Study notes: an antibody Fv against a HicA-family toxin

How does an antibody hold a small, strongly basic protein surface that also has greasy patches? The target is a bacterial HicA-family toxin, the toxin half of a type II toxin-antitoxin pair. The site combines helix residues Glu10, Val13, Arg14 and Val17 with a strand region running from Gln22 to Leu31, plus Leu46 and His47 from a loop. Arg14, Arg25 and Lys27 carry positive charge, Glu10 is a lone negative charge, and Leu23, Leu31 and the valines offer hydrophobic surface. A binder must therefore satisfy charge, polarity and grease within a few residues of one another.

The binder is an Fv, with chains VH and VL, and each chain is numbered sequentially from its first residue. Every structure and every verdict on binding here is calculated, not measured. Each trial mutates the template, meaning the best design so far.

Target sequence: MARLPVCSGEEAVRAFVRAGWQLARQKGSHLSLTKPGNPNVLTVPLHRELDRGLLRALIRKAGLTVEEFEKLLR

Starting design, the first template: VH: QVQLVESGGGVVQPGRSLRLSCAASGFTVSKYNIHWVRQAPGKGLEWVALIHYIADQKYYADSVKGRFTISRDNSKNTVYLQVNTLRAEDTALYYCARLLDGDSDDSGDGFEYWGQGTLVTVSS VL: QSVLTQPPSVSAAPGQMVTISCSGSSSNLDDESVSWYQHLPGTAPKLLIYDNNKRASGIPDRFSGSKSGTSVTLGITGLQTGDEADYYCGTQDSGKPSWVFGGGTKLTVL

In silico complex, binder last:
Amino acid sequence: MARLPVCSGEEAVRAFVRAGWQLARQKGSHLSLTKPGNPNVLTVPLHRELDRGLLRALIRKAGLTVEEFEKLLR
Amino acid sequence: QVQLVESGGGVVQPGRSLRLSCAASGFTVSKYNIHWVRQAPGKGLEWVALIHYIADQKYYADSVKGRFTISRDNSKNTVYLQVNTLRAEDTALYYCARLLDGDSDDSGDGFEYWGQGTLVTVSS
Amino acid sequence: QSVLTQPPSVSAAPGQMVTISCSGSSSNLDDESVSWYQHLPGTAPKLLIYDNNKRASGIPDRFSGSKSGTSVTLGITGLQTGDEADYYCGTQDSGKPSWVFGGGTKLTVL
């Protein structure tokens, strides 16, 4: 399994947008993303460093491998 | 203090274009979402567009989609609304607006900061 | 037009109180935060209430907001002639970053 990167909420959102996710609503420091045809909603805290368990769950909900996500961080 | 100042409005014929500007001070537009809201004469407030600071994601009301383009110039701390193919129903006072700064327990879902507005009149 | 419905007008005498309702579908109001705006002619809209019941900075406590499910109200007590204005409710659209506003309520202070 590829190593899970350390990233901020903003960096993760940029990666998910590159993967075709669209920004939906923001509630305080949390930003929701949706993708047409996908029933999942990604809720990303805009923290300087995302909790690693949360990041892994978000990547899975997005339908990405860790390797694919890491490439989208650039 | 946070200030927003719109400009670029005027009287134009249908089918013409204008570029509206929203100059910001007291904060950087690269770190905040900027919205446009308009009010036609005798009508209520209508949300028009936003540019999200993350990945410059842009969203438009159905009434303007395909005709209006929002953009940002970070070096000038300014957001623009390019209003193309203007119609009579686009006649309105155009505001730019920014939400409250949210904190950990507040969603911050309220437009605290507004400019004075810039008037667009579409008249043949 | 707007998916948020407000009465077109309300009126009351100085010193009295008024409430302004804002209603919409459950998809717009169930878990969404409601904000309220005062719009005086010739000025920019002014935020009164955000997050359903929180007063914006500098707003006197005679302005109050409440939300119970899809039942949303703005309350104004101790009415003053300077309160004569248009009032709008607003919320973020469900599942989108766009916003919707109510059609507005004209308050007349008689």
């Amino acid at each position: 399994m590829a190593r899970l990167p350390v990233c901020s909420g903003e960096e993760a959102v940029r990666a998910f947008v590159r993967a075709g996710w669209q920004l939906a609503r923001q509630k305080g420091s949390h930003l929701s993303l949706t993708k047409p045809g996908n029933p999942n909603v990604l809720t990303v805290p805009l923290h300087r460093e995302l909790d690693r368990g949360l990041l892994r769950a978000l990547i899975r909900k997005a339908g990405l491998t860790v390797e694919e996500f890491e490439k989208l961080l650039r | 203090q946070v200030q927003l100042v719109e400009s670029g409005g005027g009287v134009v014929q249908p089918g013409r274009s204008l570029r509206l500007s929203c100059a910001a001070s007291g904060f950087t537009v690269s770190k905040y979402n900027i919205h446009w809201v308009r009010q036609a004469p005798g009508k209520g407030l209508e949300w028009v567009a936003l540019i999200h600071y993350i990945a410059d994601q842009k969203y438009y009301a159905d009434s303007v989609k395909g005709r209006f383009t929002i953009s940002r110039d970070n070096s000038k701390n300014t957001v623009y609304l390019q209003v193309n193919t203007l119609r009579a129903e686009d006649t309105a006072l155009y505001y730019c607006a920014r939400l409250l700064d949210g904190d950990s327990d507040d969603s911050g879902d309220g437009f605290e900061y507004w400019g004075q507005g810039t008037l667009v009149t579409v008249s043949s | 037009q707007s998916v948020l419905t407000q009465p077109p007008s309300v009126s009351a005498a100085p010193g009295q109180m008024v409430t302004i309702s804002c209603s919409g579908s459950s998809s717009n109001l169930d878990d969404e935060s409601v904000s309220w705006y005062q719009h005086l002619p010739g000025t920019a809209p002014k935020l009164l209430i955000y997050d359903n019941n929180k007063r914006a900075s500098g707003i006197p406590d005679r302005f109050s907001g409440s939300k119970s499910g899809t039942s949303v109200t703005l309350g104004i007590t101790g009415l003053q002639t300077g309160d004569e204005a248009d009032y709008y409710c607003g919320t973020q659209d469900s599942g989108k970053p766009s916003w919707v506003f109510g059609g507005g309520t004209k308050l007349t202070v008689l």

The first trial works in CDR-H2 of VH. What should happen with leucine in place of Tyr53 and phenylalanine in place of Ile54? The model gives no dependable pose for the template, so what the old residues touch is unknown. The double mutant is predicted to bind worse, and the template stays. It has no dependable pose either, so contacts cannot explain the result. One possible factor is that leucine lacks tyrosine's polar group.

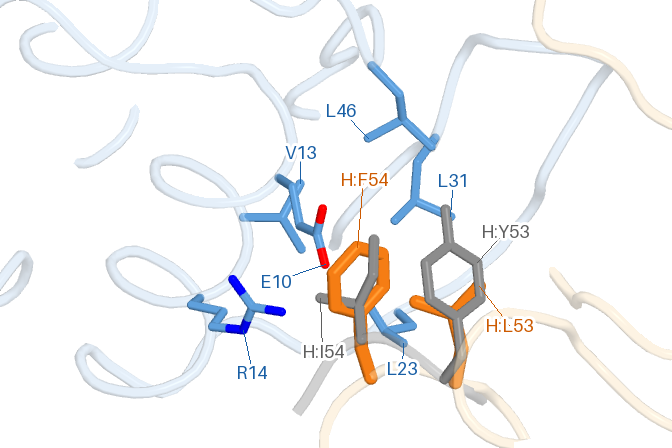
Close-up of VH with leucine in place of Tyr53 and phenylalanine in place of Ile54, near target residues Glu10, Val13, Arg14, Leu23, Leu31 and Leu46; the old side chains are gray, the new ones orange and the target's residues blue. Each close-up shows one of several predicted models, with close polar atoms joined by dashes; the description keeps to bonds found in a majority of the models.

Next, consider the two CDR3 loops. Does proline in place of Asp106 in CDR-H3 of VH, together with glutamate in place of Gln92 in CDR-L3 of VL, suit a basic site? Again, the old contacts cannot be read. The pair underperforms the template in silico and is set aside. The new pose is just as uncertain. Charge alone gives no clear account, since one mutation removes a negative charge and the other adds one.

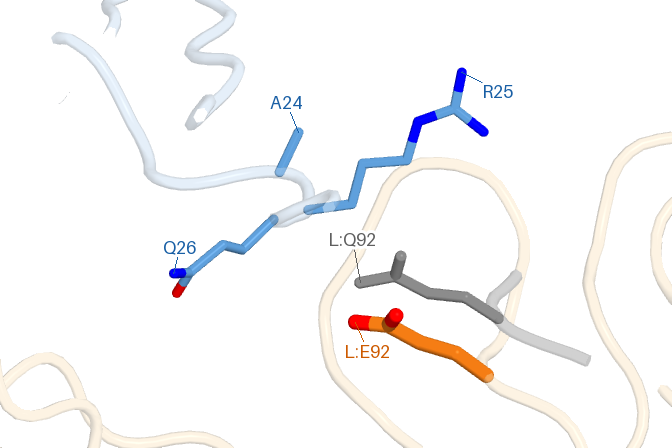
Close-up of VL with glutamate in place of Gln92, near target residues Ala24, Arg25 and Gln26.

What if both changes stay uncharged: glutamine in place of VH Ile54, and asparagine in place of VL Gln92? The template still offers no reliable contacts for either residue. This version is expected to be a weaker binder, so the template is unchanged. No dependable contacts appear in the mutant. Glutamine is less hydrophobic than isoleucine, which may matter near leucines, but the two mutations are not separated.

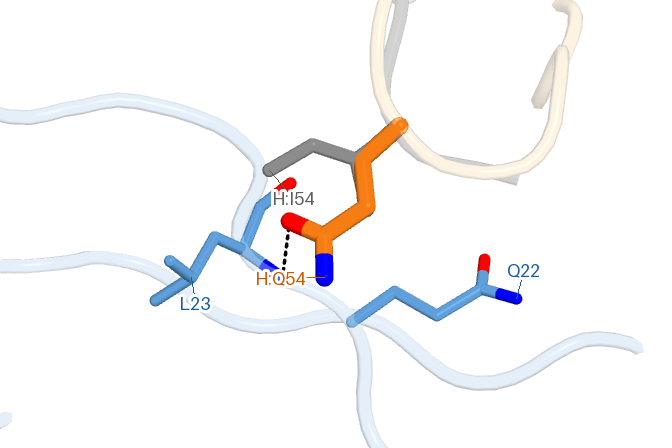
Close-up of VH with glutamine in place of Ile54, the old binder laid onto the new pose, near target residues Gln22 and Leu23.

Now try larger hydrophobic side chains in both chains. What do methionine in place of Ala55 in CDR-H2 of VH and phenylalanine in place of Pro97 in CDR-L3 of VL do? Contacts of the old residues remain unknown. The double mutant is predicted to bind far better, and it becomes the template. A readable interface now appears: VH Met55 rests against the target's Arg14 and Val17, while VL Phe97 covers Leu23, Ala24, Arg25, Gln26 and Leu31. The likely reason is added hydrophobic contact, though the trial cannot divide the gain between the two.

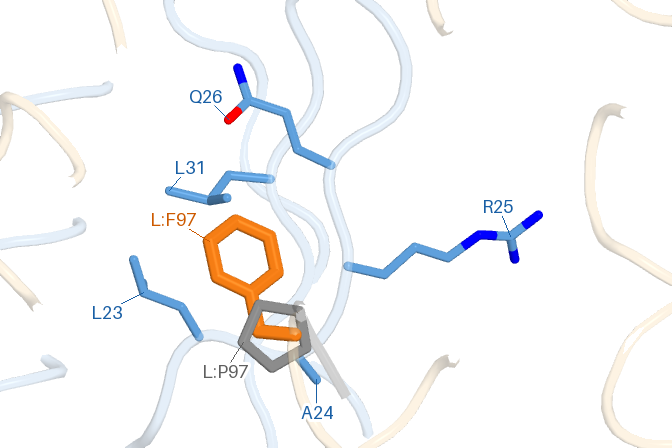
Close-up of VL with phenylalanine in place of Pro97, near target residues Leu23, Ala24, Arg25, Gln26 and Leu31.

With contacts visible, return to VH position 53. In the template, Tyr53 hydrogen-bonds to the target's Glu10 and packs against it, while VL Ser33, in CDR-L1, lightly touches Lys27. Can the design afford glutamine in place of Tyr53 and aspartate in place of Ser33? The pair outperforms the template in silico and replaces it. Gln53 makes only light contact with Glu10 and Leu46, and Asp33 only grazes Lys27. Elsewhere in VH, His52 now packs on Leu31, Ile54 packs on Leu23, and the side chain of Asp109 hydrogen-bonds to the backbone of Gly28, while Tyr59 gives up its packing on Leu23. A negative charge beside Lys27 is a plausible help, but the gain belongs to the pair.

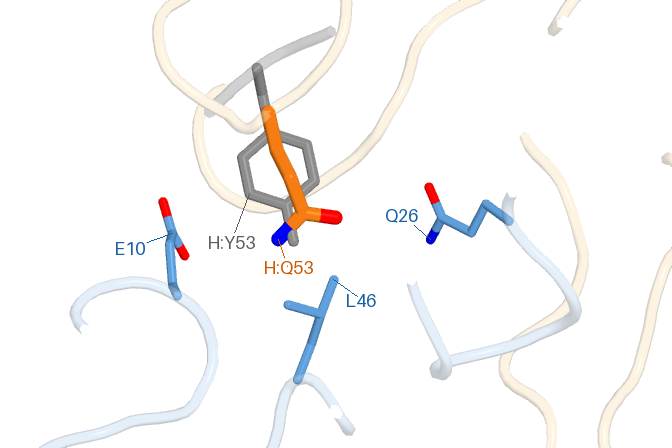
Close-up of VH with glutamine in place of Tyr53, near target residues Glu10, Gln26 and Leu46.

How much do the binder's acids near Lys27 matter? Put glutamine in place of VH Asp109, whose side chain hydrogen-bonds to the backbone of Gly28, and glutamine in place of VL Asp33, which lightly touches Lys27. The change is predicted to be damaging, and the template is kept. Gln109 only brushes Gln26, Lys27 and Gly28, and Gln33 has no lasting contact with the target. VH Ser107 does gain a backbone-to-backbone hydrogen bond with Gly28. Losing two negative charges near a lysine probably contributes.

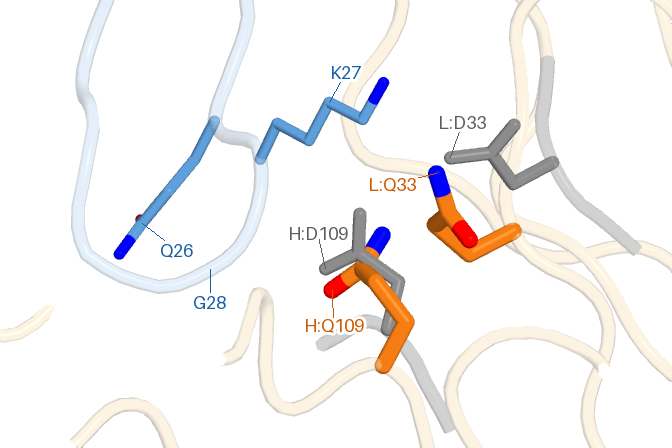
Close-up of glutamine in place of VH Asp109 and glutamine in place of VL Asp33, near target residues Gln26, Lys27 and Gly28.

Could side chains simply be trimmed away here? Glycine goes in place of VH Ser107, which grazes Gly28, and glycine in place of VL Asp33, which grazes Lys27. This version is expected to be a weaker binder and is not carried forward. Gly107 still touches Lys27 and Gly28 lightly, but Gly33 reaches nothing steadily. VH Ile54 loses its packing on Leu23 and Asp109 its hydrogen bond to Gly28, while VH Tyr59 packs on Leu23 and VL Gln92 on Arg25. Glycine has no side chain to offer Lys27, a likely part of the loss.

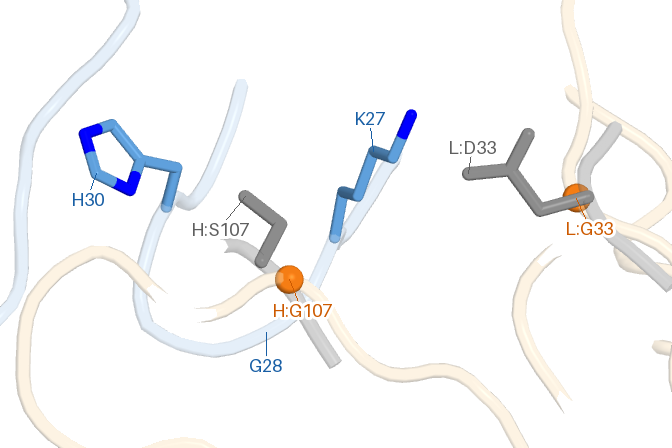
Close-up of glycine in place of VH Ser107 and glycine in place of VL Asp33, near target residues Lys27, Gly28 and His30.

Keep that glycine in place of VH Ser107, but put asparagine in place of VL Asp33. The old residues are the same two, grazing Gly28 and Lys27. What changes? Almost nothing: the pair is predicted to be tolerated, level with the template, which stays. Gly107 lightly touches Gly28 and Ser29, and Asn33 keeps the light contact with Lys27. Since this trial and the previous one differ only at VL position 33, the comparison suggests that a polar side chain touching Lys27 is worth more there than none.

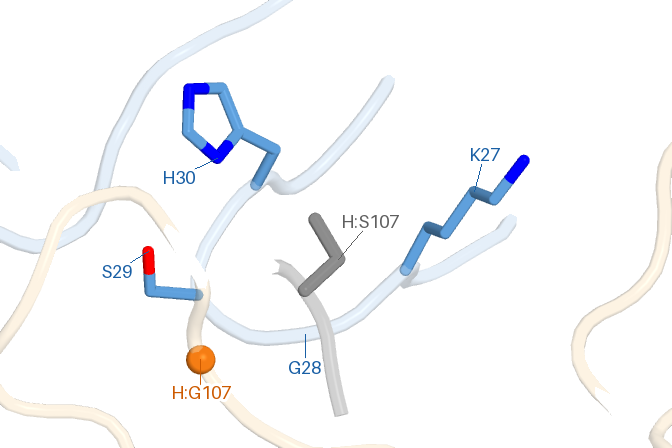
Close-up of VH with glycine in place of Ser107, near target residues Lys27, Gly28, Ser29 and His30.

Can a residue that does not touch the target matter? VL Asp93, in CDR-L3, has no steady contact, and here glycine takes its place as the only mutation. It is predicted to be advantageous, and the mutant becomes the template. Gly93 touches nothing either. The new contacts arise elsewhere: the backbone of VH Gly102 hydrogen-bonds to Ser29, and the side chain of VL Lys96 hydrogen-bonds to the backbone of Leu23. Any benefit is therefore probably indirect, perhaps through the freedom that glycine gives the loop.

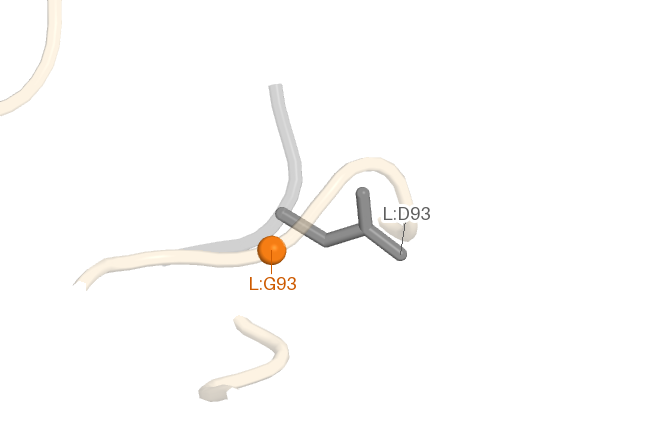
Close-up of VL with glycine in place of Asp93, with no target residue close enough to be drawn.

Aromatic packing is attractive in principle, so what of phenylalanine in place of VL Gln92, combined with proline in place of VH Ser104? The side chain of Gln92 hydrogen-bonds to the backbone of Gln26, and Ser104 grazes Ser29 and His30. The pair is predicted to bind far worse, and the template stands. Phe92 packs on Arg25, and Pro104 touches what Ser104 touched. The hydrogen bonds from Gly102 and Lys96 disappear, as does the packing of VH Asp109 on Lys27, though Ser107 gains a backbone-to-backbone bond with Gly28. Phenylalanine's side chain cannot replace glutamine's hydrogen bond, a likely part of the cost.

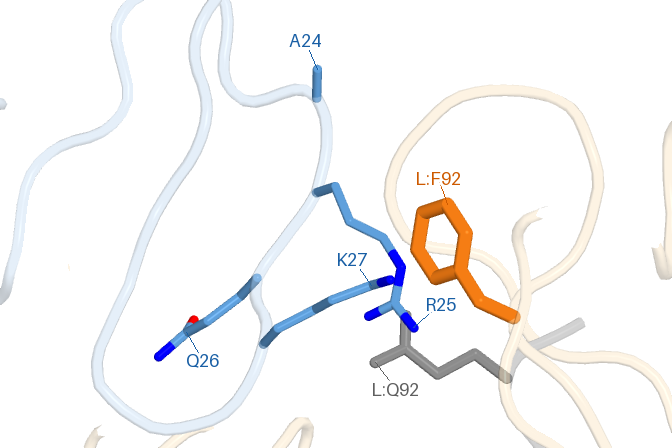
Close-up of VL with phenylalanine in place of Gln92, near target residues Ala24, Arg25, Gln26 and Lys27.

In the template, VH Ser107 and Asp109 both pack on Lys27. Will threonine in place of Ser107 and proline in place of Asp109 preserve that? The combination is expected to hurt binding and is dropped. Thr107 only skims Lys27 and Gly28, and Pro109 has no steady contact. Gly102 loses its hydrogen bond to Ser29, although VH Asp105 now packs on His30. Proline removes a negative charge near Lys27, which probably contributes.

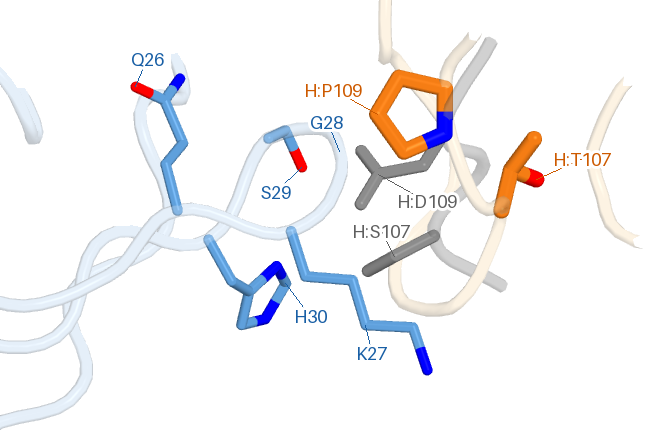
Close-up of VH with threonine in place of Ser107 and proline in place of Asp109, near target residues Gln26, Lys27, Gly28, Ser29 and His30.

What does phenylalanine in place of VL Gln92 do alone, when the residue it replaces hydrogen-bonds to the backbone of Gln26? It underperforms in silico, and the template keeps its glutamine. Phe92 packs on Arg25, and the backbone of VL Asp31 gains a hydrogen bond to Arg25. Against that, VH Ile54 no longer packs on Leu23, and Lys96 loses its bond to Leu23. The aromatic contact seems not to repay the lost polar ones.

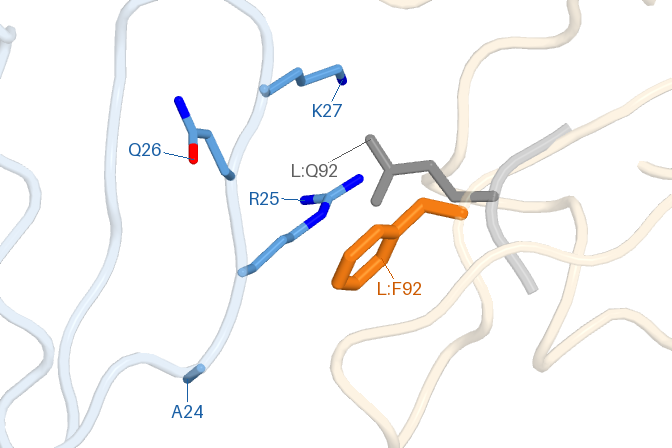
Close-up of VL with phenylalanine in place of Gln92 as the only mutation, near target residues Ala24, Arg25, Gln26 and Lys27.

Does the same phenylalanine in place of Gln92 behave differently beside glutamate in place of VL Ser94? Gln92 has its bond to Gln26, while Ser94 has no steady contact. This pair is predicted to bind about as well as the template, which is retained. Phe92 lightly touches Gln26 and Lys27, and Glu94 makes no steady contact. The contacts do not explain why phenylalanine costs less in this company.

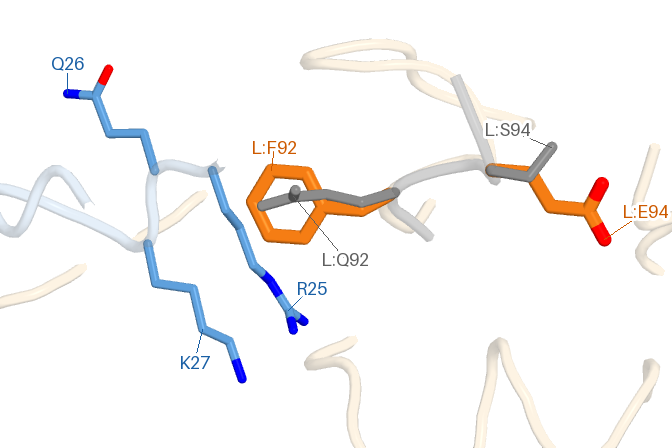
Close-up of VL with phenylalanine in place of Gln92 and glutamate in place of Ser94, near target residues Arg25, Gln26 and Lys27.

Now isolate proline in place of VH Ser104, the residue grazing Ser29 and His30. Is it harmful by itself? It is predicted to be tolerated, with no real change, so the template remains. Pro104 packs on His47, while Gly102 loses its hydrogen bond to Ser29. The new contact may offset the lost one.

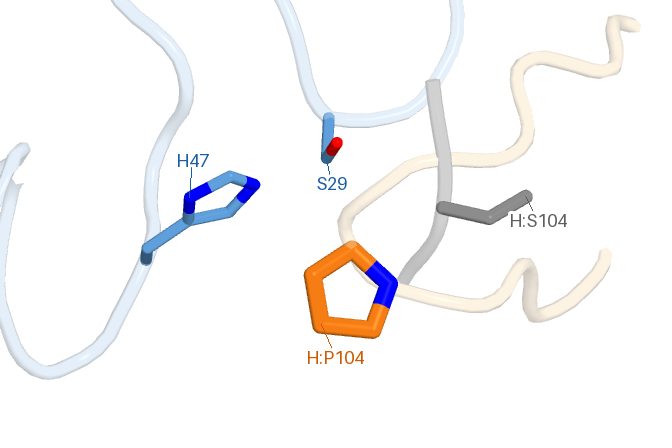
Close-up of VH with proline in place of Ser104, near target residues Ser29 and His47.

And if that proline in place of Ser104 is joined by glutamate in place of VL Ser94? Ser104 grazes Ser29 and His30, and Ser94 touches nothing steadily. The pair is expected neither to help nor to hurt, and the template is unchanged. Pro104 lightly touches His47, Gly102 again loses its bond to Ser29, and Glu94 still has no steady contact, which fits its small effect here.

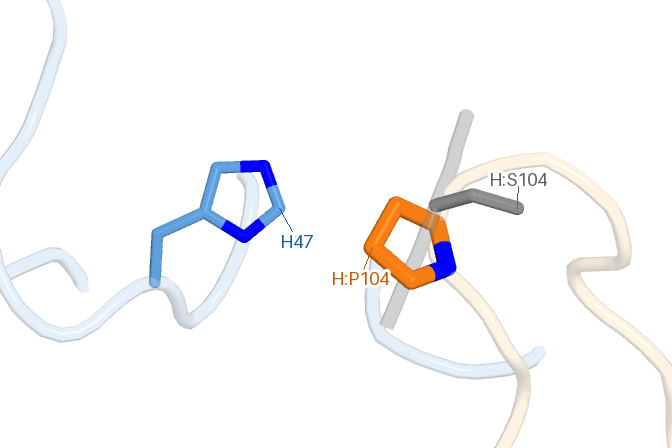
Close-up of VH with proline in place of Ser104, from the trial that also mutates VL Ser94, near target residue His47.

The overall best is thus the template set by glycine in place of VL Asp93. It also carries VH Gln53 and Met55 and VL Asp33 and Phe97, and it is predicted to bind far better than the starting design.

Best design: VH: QVQLVESGGGVVQPGRSLRLSCAASGFTVSKYNIHWVRQAPGKGLEWVALIHQIMDQKYYADSVKGRFTISRDNSKNTVYLQVNTLRAEDTALYYCARLLDGDSDDSGDGFEYWGQGTLVTVSS VL: QSVLTQPPSVSAAPGQMVTISCSGSSSNLDDEDVSWYQHLPGTAPKLLIYDNNKRASGIPDRFSGSKSGTSVTLGITGLQTGDEADYYCGTQGSGKFSWVFGGGTKLTVL

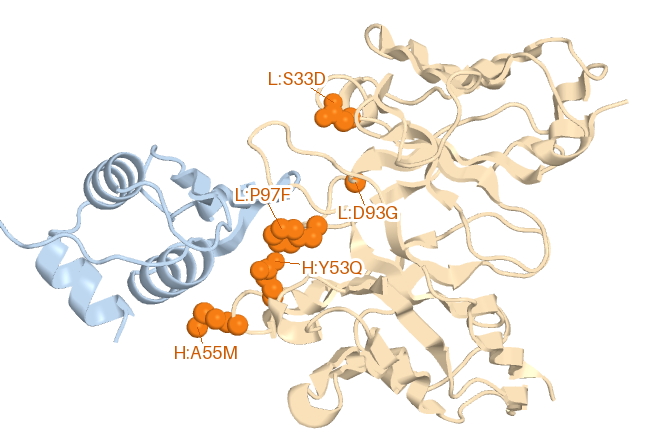
The whole final complex, with the target pale blue, the binder pale orange and the side chains that differ from the start shown as orange spheres.

What does this target want from a binder? The predictions favor hydrophobic side chains at VH 54 and 55 and VL 97: Ile54 packs on Glu10, Val13 and Leu23, Met55 on Arg14 and Val17, and Phe97 on the strand from Leu23 to Gln26 and on Leu31. Phenylalanine and glutamine at VH 54 both appear only in losing pairs, so isoleucine is the safer choice, not a proven one. At VH 53 they favor polar glutamine, which hydrogen-bonds to Glu10 in the final model.

Around the basic residues, they favor acids: VL Glu32 pairs with Arg25, VL Asp33 with Lys27, and VH Asp109 packs on Lys27. Asparagine at VL 33 is tolerated in a pair, while glycine and glutamine there appear in losing pairs. At VL 92, glutamine is the best supported choice; phenylalanine hurts alone, though not beside Glu94. VL Gly93 earns its place without touching the target, and VH 104 accepts proline. The things to avoid, on these predictions, are removing the acids near Lys27 and trading Gln92's hydrogen bond for aromatic bulk.